# A nanobody interface on yeast acyl-CoA-binding protein 2

The surface that the nanobody covered on *Saccharomyces* acyl-CoA-binding protein 2 was mostly helical. It presented leucine, methionine and tyrosine side chains among lysines and acidic residues, with loops at its edges.

Target sequence: MVSQLFEEKAKAVNELPTKPSTDELLELYGLYKQATVGDNDKEKPGIFNMKDRYKWEAWEDLKGKSQEDAEKEYIAYVDNLIAKYSS

Starting nanobody: EVQLVESGGGLVQPGGSLRLSCTTSTSLSEFIYMGWYRQAPGKQRELVASIASRRPPLYADSMKGRFTISRDNARNTVFLEMNNLTTEDTAVYYCNANELTRSFGDTDYWGQGTQVTVSS

Predicted structure:
């Protein structure tokens, strides 16, 4: 179960004044799934689901990372985005 | 609103080549991927090629070696170079882009399509 801090950081992303880039959002997606679920346990989506396929790959890239480490990295990543996009 | 405008279609002889272009109204960095699909009469729309910033281009098996997808970020444009065309490549070709949201949902955008006809 992820920490209250993790949940607060997830909410903070939605409140950023600037939408993060697609690469930043995919990184956040992967870390979020690794922290909350653990290793990717889904089959790779087929070519009819290209949007899901790229998200799946972002999560798959983190296979082997502990849920605790993914949570720490997620929080740190969000803190960097807040610093980058806050004014 | 995101706009996708295809161009470059037309009539070509078998064995010929065409270059399709798709220009977007926004930066290409807004999209998870862009791609080309095609739909022949009476057939379902099928993937031709897909391009994203973090992965090598993906091609449907029947297009490998003949088609090349590329992008020009400065011009907000994605290209499809089609070589060694056959009559089986006759179809309407659609540009597609997919935008990721902050909540990890997504929005698909489609162009109006450009006709490619391969005929002697």
């Amino acid at each position: 179960m992820v920490s209250q801090l993790f949940e607060e950081k997830a909410k903070a992303v939605n409140e950023l004044p600037t939408k993060p880039s697609t690469d930043e959002l995919l990184e956040l997606y992967g870390l979020y799934k690794q922290a909350t679920v653990g290793d990717n346990d889904k089959e790779k989506p087929g070519i009819f689901n290209m949007k899901d396929r790229y998200k799946w790959e972002a999560w798959e890239d983190l296979k082997g990372k502990s849920q605790e480490d993914a949570e720490k990295e997620y929080i740190a990543y969000v803190d960097n985005l807040i610093a980058k996009y806050s004014s | 609103e995101v706009q996708l405008v295809e161009s470059g279609g037309g009539l070509v002889q078998p064995g010929g080549s065409l270059r399709l272009s798709c220009t977007t109204s926004t930066s290409l960095s807004e999209f998870i991927y862009m791609g080309w699909y095609r739909q022949a009469p009476g057939k379902q729309r099928e993937l031709v090629a897909s391009i994203a910033s973090r992965r090598p281009p993906l091609y449907a098996d029947s297009m490998k070696g003949r088609f090349t997808i590329s992008r020009d970020n400065a011009r907000n444009t994605v290209f499809l170079e089609m070589n060694n065309l056959t009559t089986e490549d006759t179809a309407v070709y659609y540009c597609n882009a997919n935008e990721l949201t902050r909540s990890f949902g997504d929005t698909d955008y489609w162009g109006q399509g450009t006709q490619v006809t391969v005929s002697s």

Residues were numbered sequentially along each chain, without an antibody numbering scheme. All structures were modelled, and the effect of each substitution was inferred from the predicted interface, with nothing measured. Each trial was made on the best design so far, the incumbent, and compared with it.

## CDR1 and the neighbouring tip of CDR3

The first trial, S29L in CDR1, left predicted affinity unchanged. Serine and leucine both hydrogen-bonded to target T22 through their backbone, an interaction that needs no particular side chain.

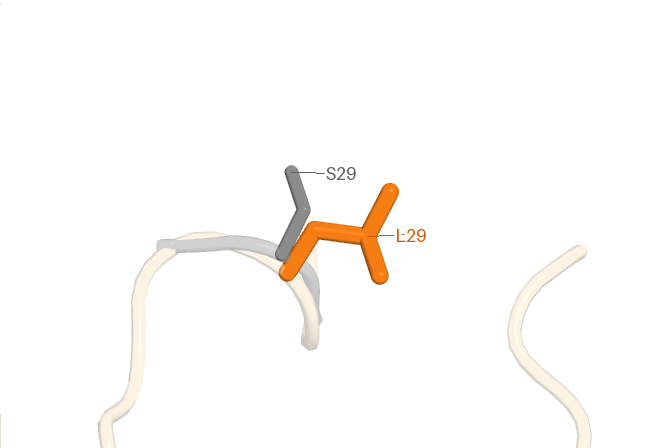
S29L is shown with no target residue near enough to draw; in the close-ups, old side chains are gray, new ones orange and target residues blue. Dashes in these pictures mark polar contacts in a single prediction; the description keeps to bonds found in a majority of the models.

E30D, at the next position, also made no appreciable difference to predicted affinity. Shortening the acidic side chain preserved the backbone hydrogen bond to target T22.

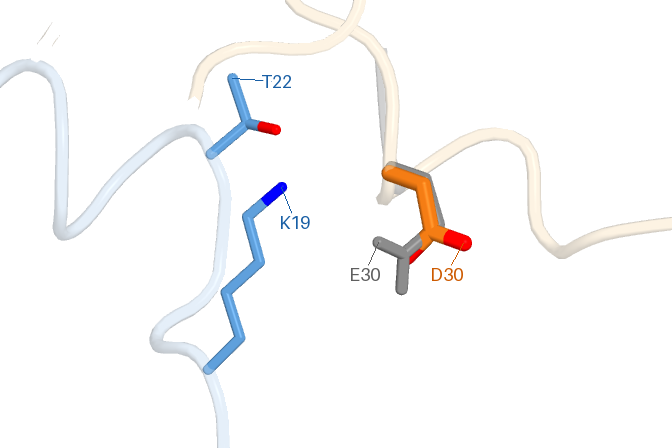
E30D is shown beside target K19 and T22.

With T101V in CDR3, predicted affinity stayed level. Threonine and the similarly shaped valine only grazed target K19 and L25. Hydrogen bonds from binder S29 to target T22 and from binder R102 to the target V13 backbone disappeared without evident cost.

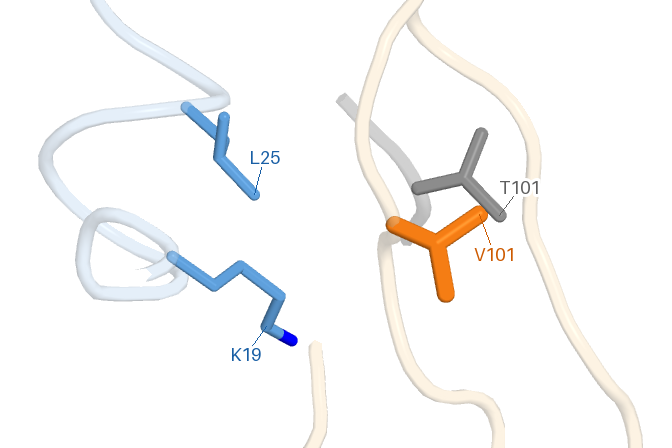
T101V is shown near target K19 and L25.

## CDR1 and CDR2 around target T22 and Y54

The CDR2 pair S50I/S53D had little effect on predicted affinity. Position 50 exchanged a hydrogen bond to target Y54 for nonpolar contact with target M50. Position 53 lost its hydrogen bond to target D23 and placed a like charge beside it. Gains and losses may have cancelled.

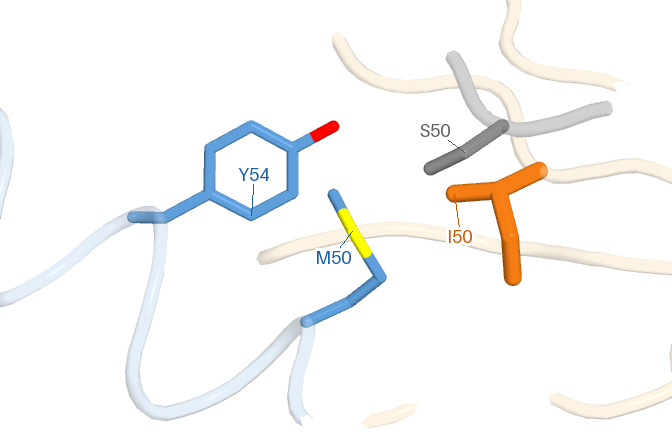
S50I is shown with target M50 and Y54.

S29G/F31L likewise kept predicted affinity where it was. Glycine retained the backbone bond to target T22, again suggesting that the serine side chain was dispensable. L31 formed its own backbone bond to T22, which phenylalanine had only brushed.

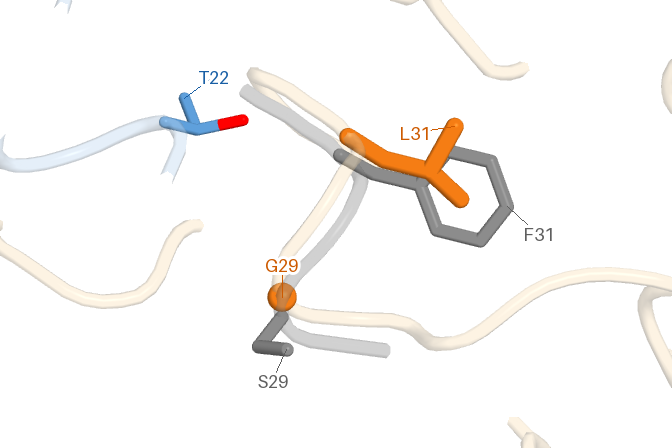
S29G and F31L are shown beside target T22.

Predicted affinity was similarly indifferent to R54L. Leucine still lay against target D23 but could not reproduce the arginine's salt bridges to target E27 and D61. Those ion pairs apparently contributed little, as is common where water competes for charges.

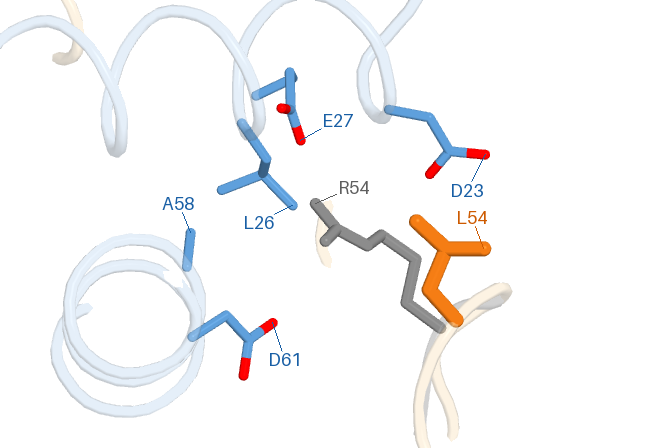
R54L is shown with target D23, E27 and D61.

Y33F produced no real shift in predicted affinity. Either ring rested against target M50, K51 and Y54, suggesting that the hydroxyl was unnecessary. The starting design remained the incumbent.

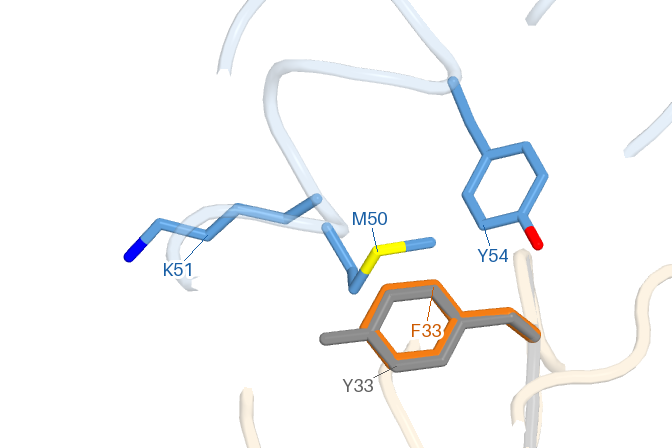
Y33F is shown against target M50, K51 and Y54.

## From the target's N14 to its I47 loop

I32L/R55H/R102V, spanning all three CDRs, raised predicted affinity and became the incumbent. Where isoleucine had contacted target Y54, L32 also reached T22 and K51. H55 stayed against target Y54 and hydrogen-bonded to E57, giving up the arginine's salt bridges to E57 and D61. V102 replaced hydrogen bonds to the target backbone at V13, N14 and L16 with close contact to N14 and L25. Compact side chains may have seated the loops better than long, charged ones, but no substitution could be credited individually.

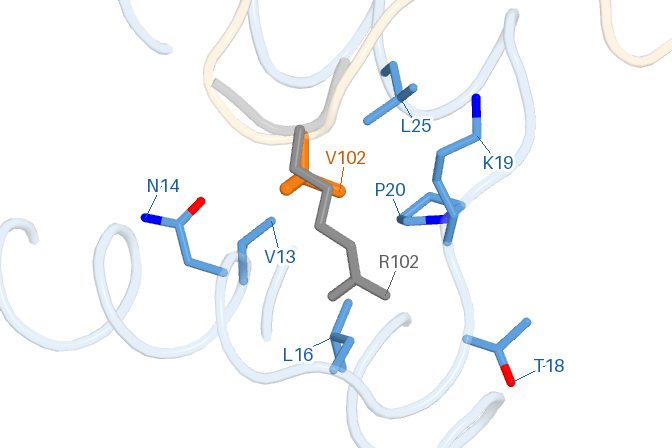
R102V is shown among target V13, N14, L16, K19 and L25.

Predicted affinity fell with L58F in CDR2, and it was discarded. The ring added target M50 to the leucine's contact with I47. However, binder L47 lost target F48, binder S50 lost target M50, and binder R54 lost its salt bridge to target D23. The bulkier residue seemed to displace its neighbours.

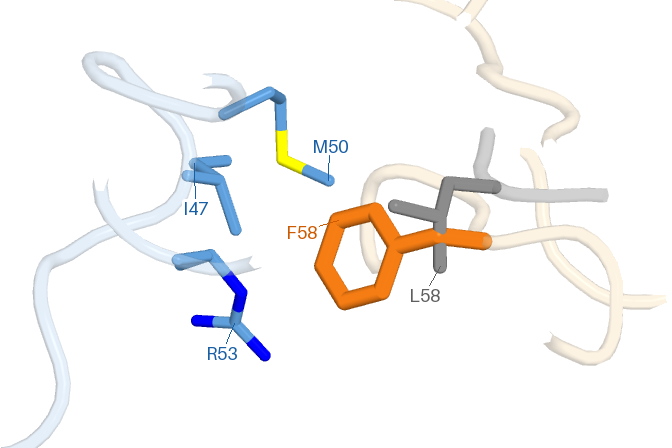
L58F is shown with target I47, M50 and R53.

S50W/R54M/F104W gave far lower predicted affinity and was also set aside. W50 extended beyond target M50 to I47 and F48. M54 lost the salt bridge to target D23 and contact with L26 and Y54. W104 kept the phenylalanine's contacts with target L28, Y29 and Y32 and its backbone bond to K55. Crowding by the tryptophans was plausible, but could not be separated from the loss of arginine.

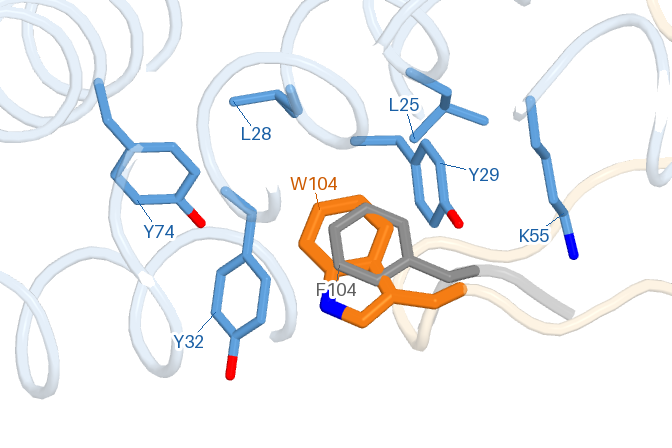
F104W is shown with target L28, Y29, Y32 and K55.

## The contacts at target T22 and Y54

E30N gave higher predicted affinity and was carried forward. In the incumbent, glutamate had only skimmed target K19 and T22. N30 made a backbone hydrogen bond to T22, and binder S29 and F31 gained bonds to the same residue. The short, neutral amide probably helped CDR1 settle there. Shortening alone, in E30D, had not helped, although that trial used a different background.

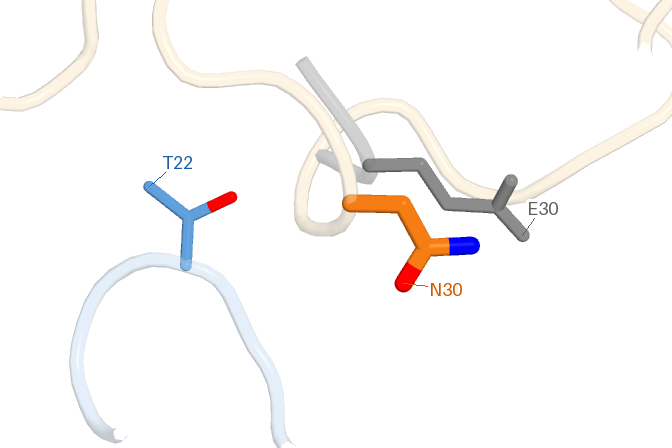
E30N is shown beside target T22.

A52G in CDR2 lowered predicted affinity and was not kept. Without the methyl group, contact with target Y54 almost vanished, and binder residues 29 to 31 lost backbone bonds to target T22. Lost packing or glycine's flexibility may have loosened the wider interface.

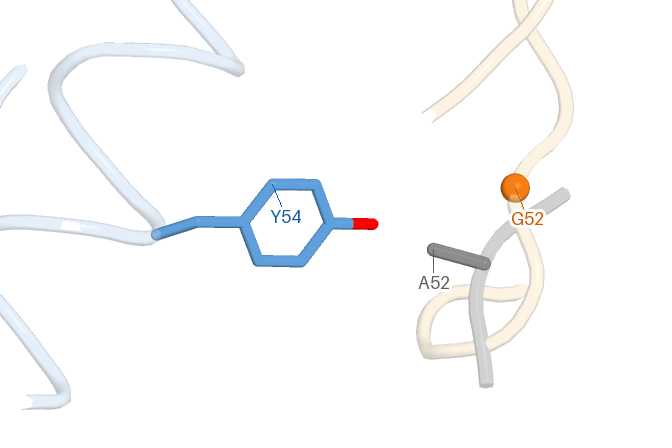
A52G is shown next to target Y54.

A52E/V102T left predicted affinity about the same, so the incumbent stood. E52 kept contact with target Y54, hydrogen-bonded to it and reached M50. T102 added a hydrogen bond to target N14 and contact with V13. Binder S29 and F31 lost their bonds to target T22, perhaps offsetting these gains. Position 52 thus appeared to need a side chain, though not necessarily a small one.

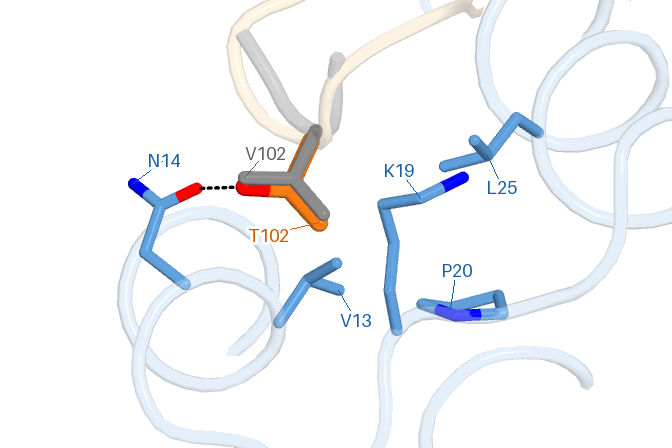
V102T is shown with target V13, N14 and K19.

## CDR1 and CDR3 at the target's K51 and K55 helix

Predicted affinity was far higher with F31I/D106N, which became the incumbent. I31 kept the backbone bond to target T22, while N106 stayed against target K51 but lost the aspartate's salt bridge to it. These contacts did not explain the gain. In the starting model D106 had lain near target D52, so neutralizing it might have relieved repulsion, but neither substitution was tested alone.

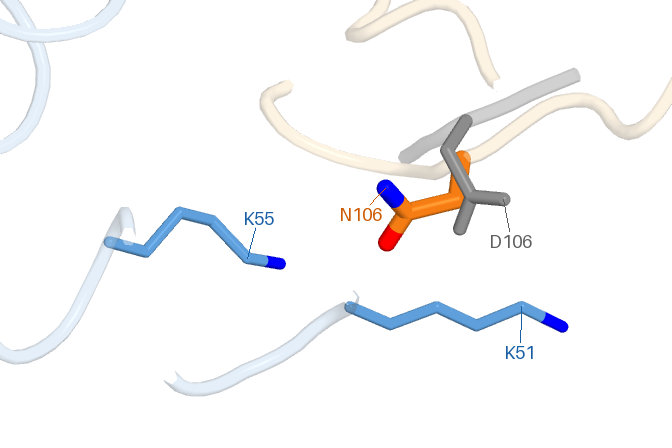
D106N is shown with target K51 and K55.

L100Y in CDR3 sharply lowered predicted affinity and was dropped. Leucine had nestled against target L25, L26 and K55. Tyrosine kept the backbone bond to target K19 and added hydrogen bonds to the backbone of K51 and K55, but lost L25. The new polar bonds apparently could not compensate for a poorer fit in this largely hydrophobic site.

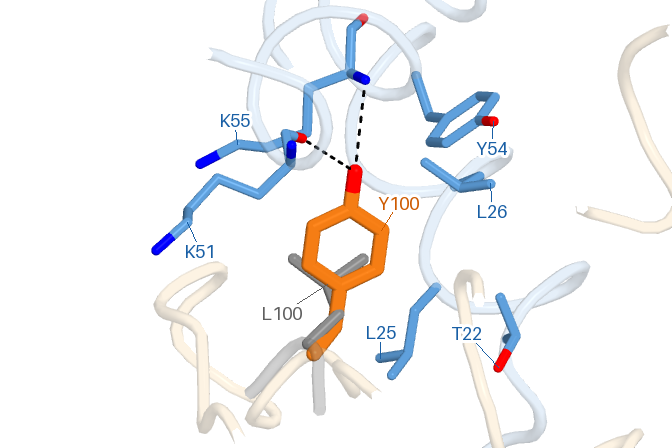
L100Y is shown among target L25, L26, K51 and K55.

## Binder positions 31 and 55 and their surroundings

Restoring two starting residues with I31F/H55R reduced predicted affinity, and the incumbent was retained. F31 lost the backbone bond to target T22. R55 replaced the histidine's hydrogen bond to target E57 with salt bridges to E57 and D61, while binder contacts around target I47, F48 and M50 rearranged. Either reversion could have been responsible.

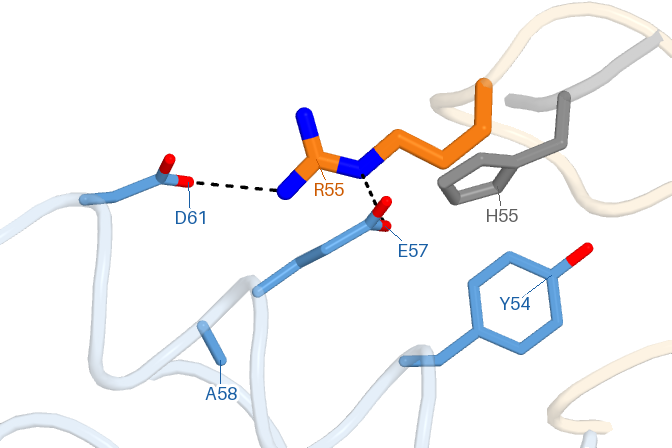
H55R is shown with target Y54, E57 and D61.

S29R/I31V/H55Q also had lower predicted affinity and was rejected. R29 and V31 preserved the backbone bonds to target T22, and the arginine added contact with target S21 and a hydrogen bond to Y85. Q55 still touched target Y54 and hydrogen-bonded to E57, but lay less closely against E57. The cause was unclear, although both this trial and the preceding one had replaced I31 and H55.

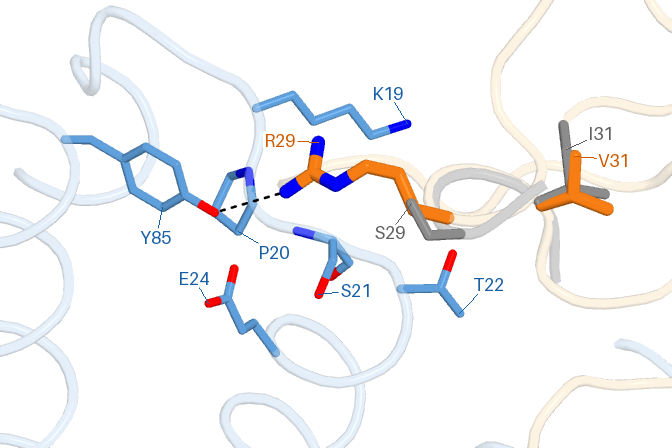
S29R and I31V are shown near target S21, T22 and Y85.

## The interface as a whole

The best design carried E30N/F31I/I32L/R55H/R102V/D106N. Its predicted affinity was far higher than that of the starting nanobody, and its interface was modelled with confidence.

Final nanobody: EVQLVESGGGLVQPGGSLRLSCTTSTSLSNILYMGWYRQAPGKQRELVASIASRHPPLYADSMKGRFTISRDNARNTVFLEMNNLTTEDTAVYYCNANELTVSFGNTDYWGQGTQVTVSS

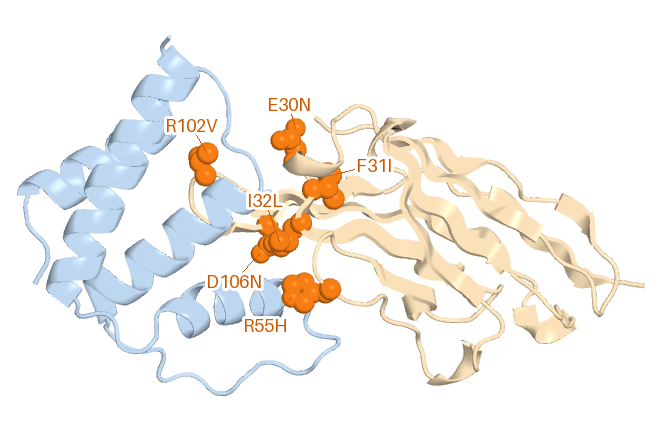
The final complex is shown with the target in pale blue, the binder in pale orange and the substituted side chains as orange spheres.

The predictions favored a binder whose CDR1 backbone met target T22, with asparagine at position 30 and latitude at 29. Binder L32, an aromatic residue at 33 and a side chain at 52 covered target Y54. Leucine suited position 58, against target I47 and M50, and position 100, against L25 and L26, while binder F104 covered target L28 and Y29. I31, L32, H55, V102 and N106 were favored in combination, with their separate contributions unresolved.

The models argued against aromatic replacements at binder positions 58 and 100, glycine at 52 and, less specifically, the combination containing tryptophans at 50 and 104. Salt bridges remained from binder R54, E99 and D108 to target D23, K19 and K51, respectively, but additional ion pairs or hydrogen bonds were no reliable route to higher predicted affinity. Overall, the predictions favored well-fitting, mostly uncharged side chains that left CDR1 seated against the target.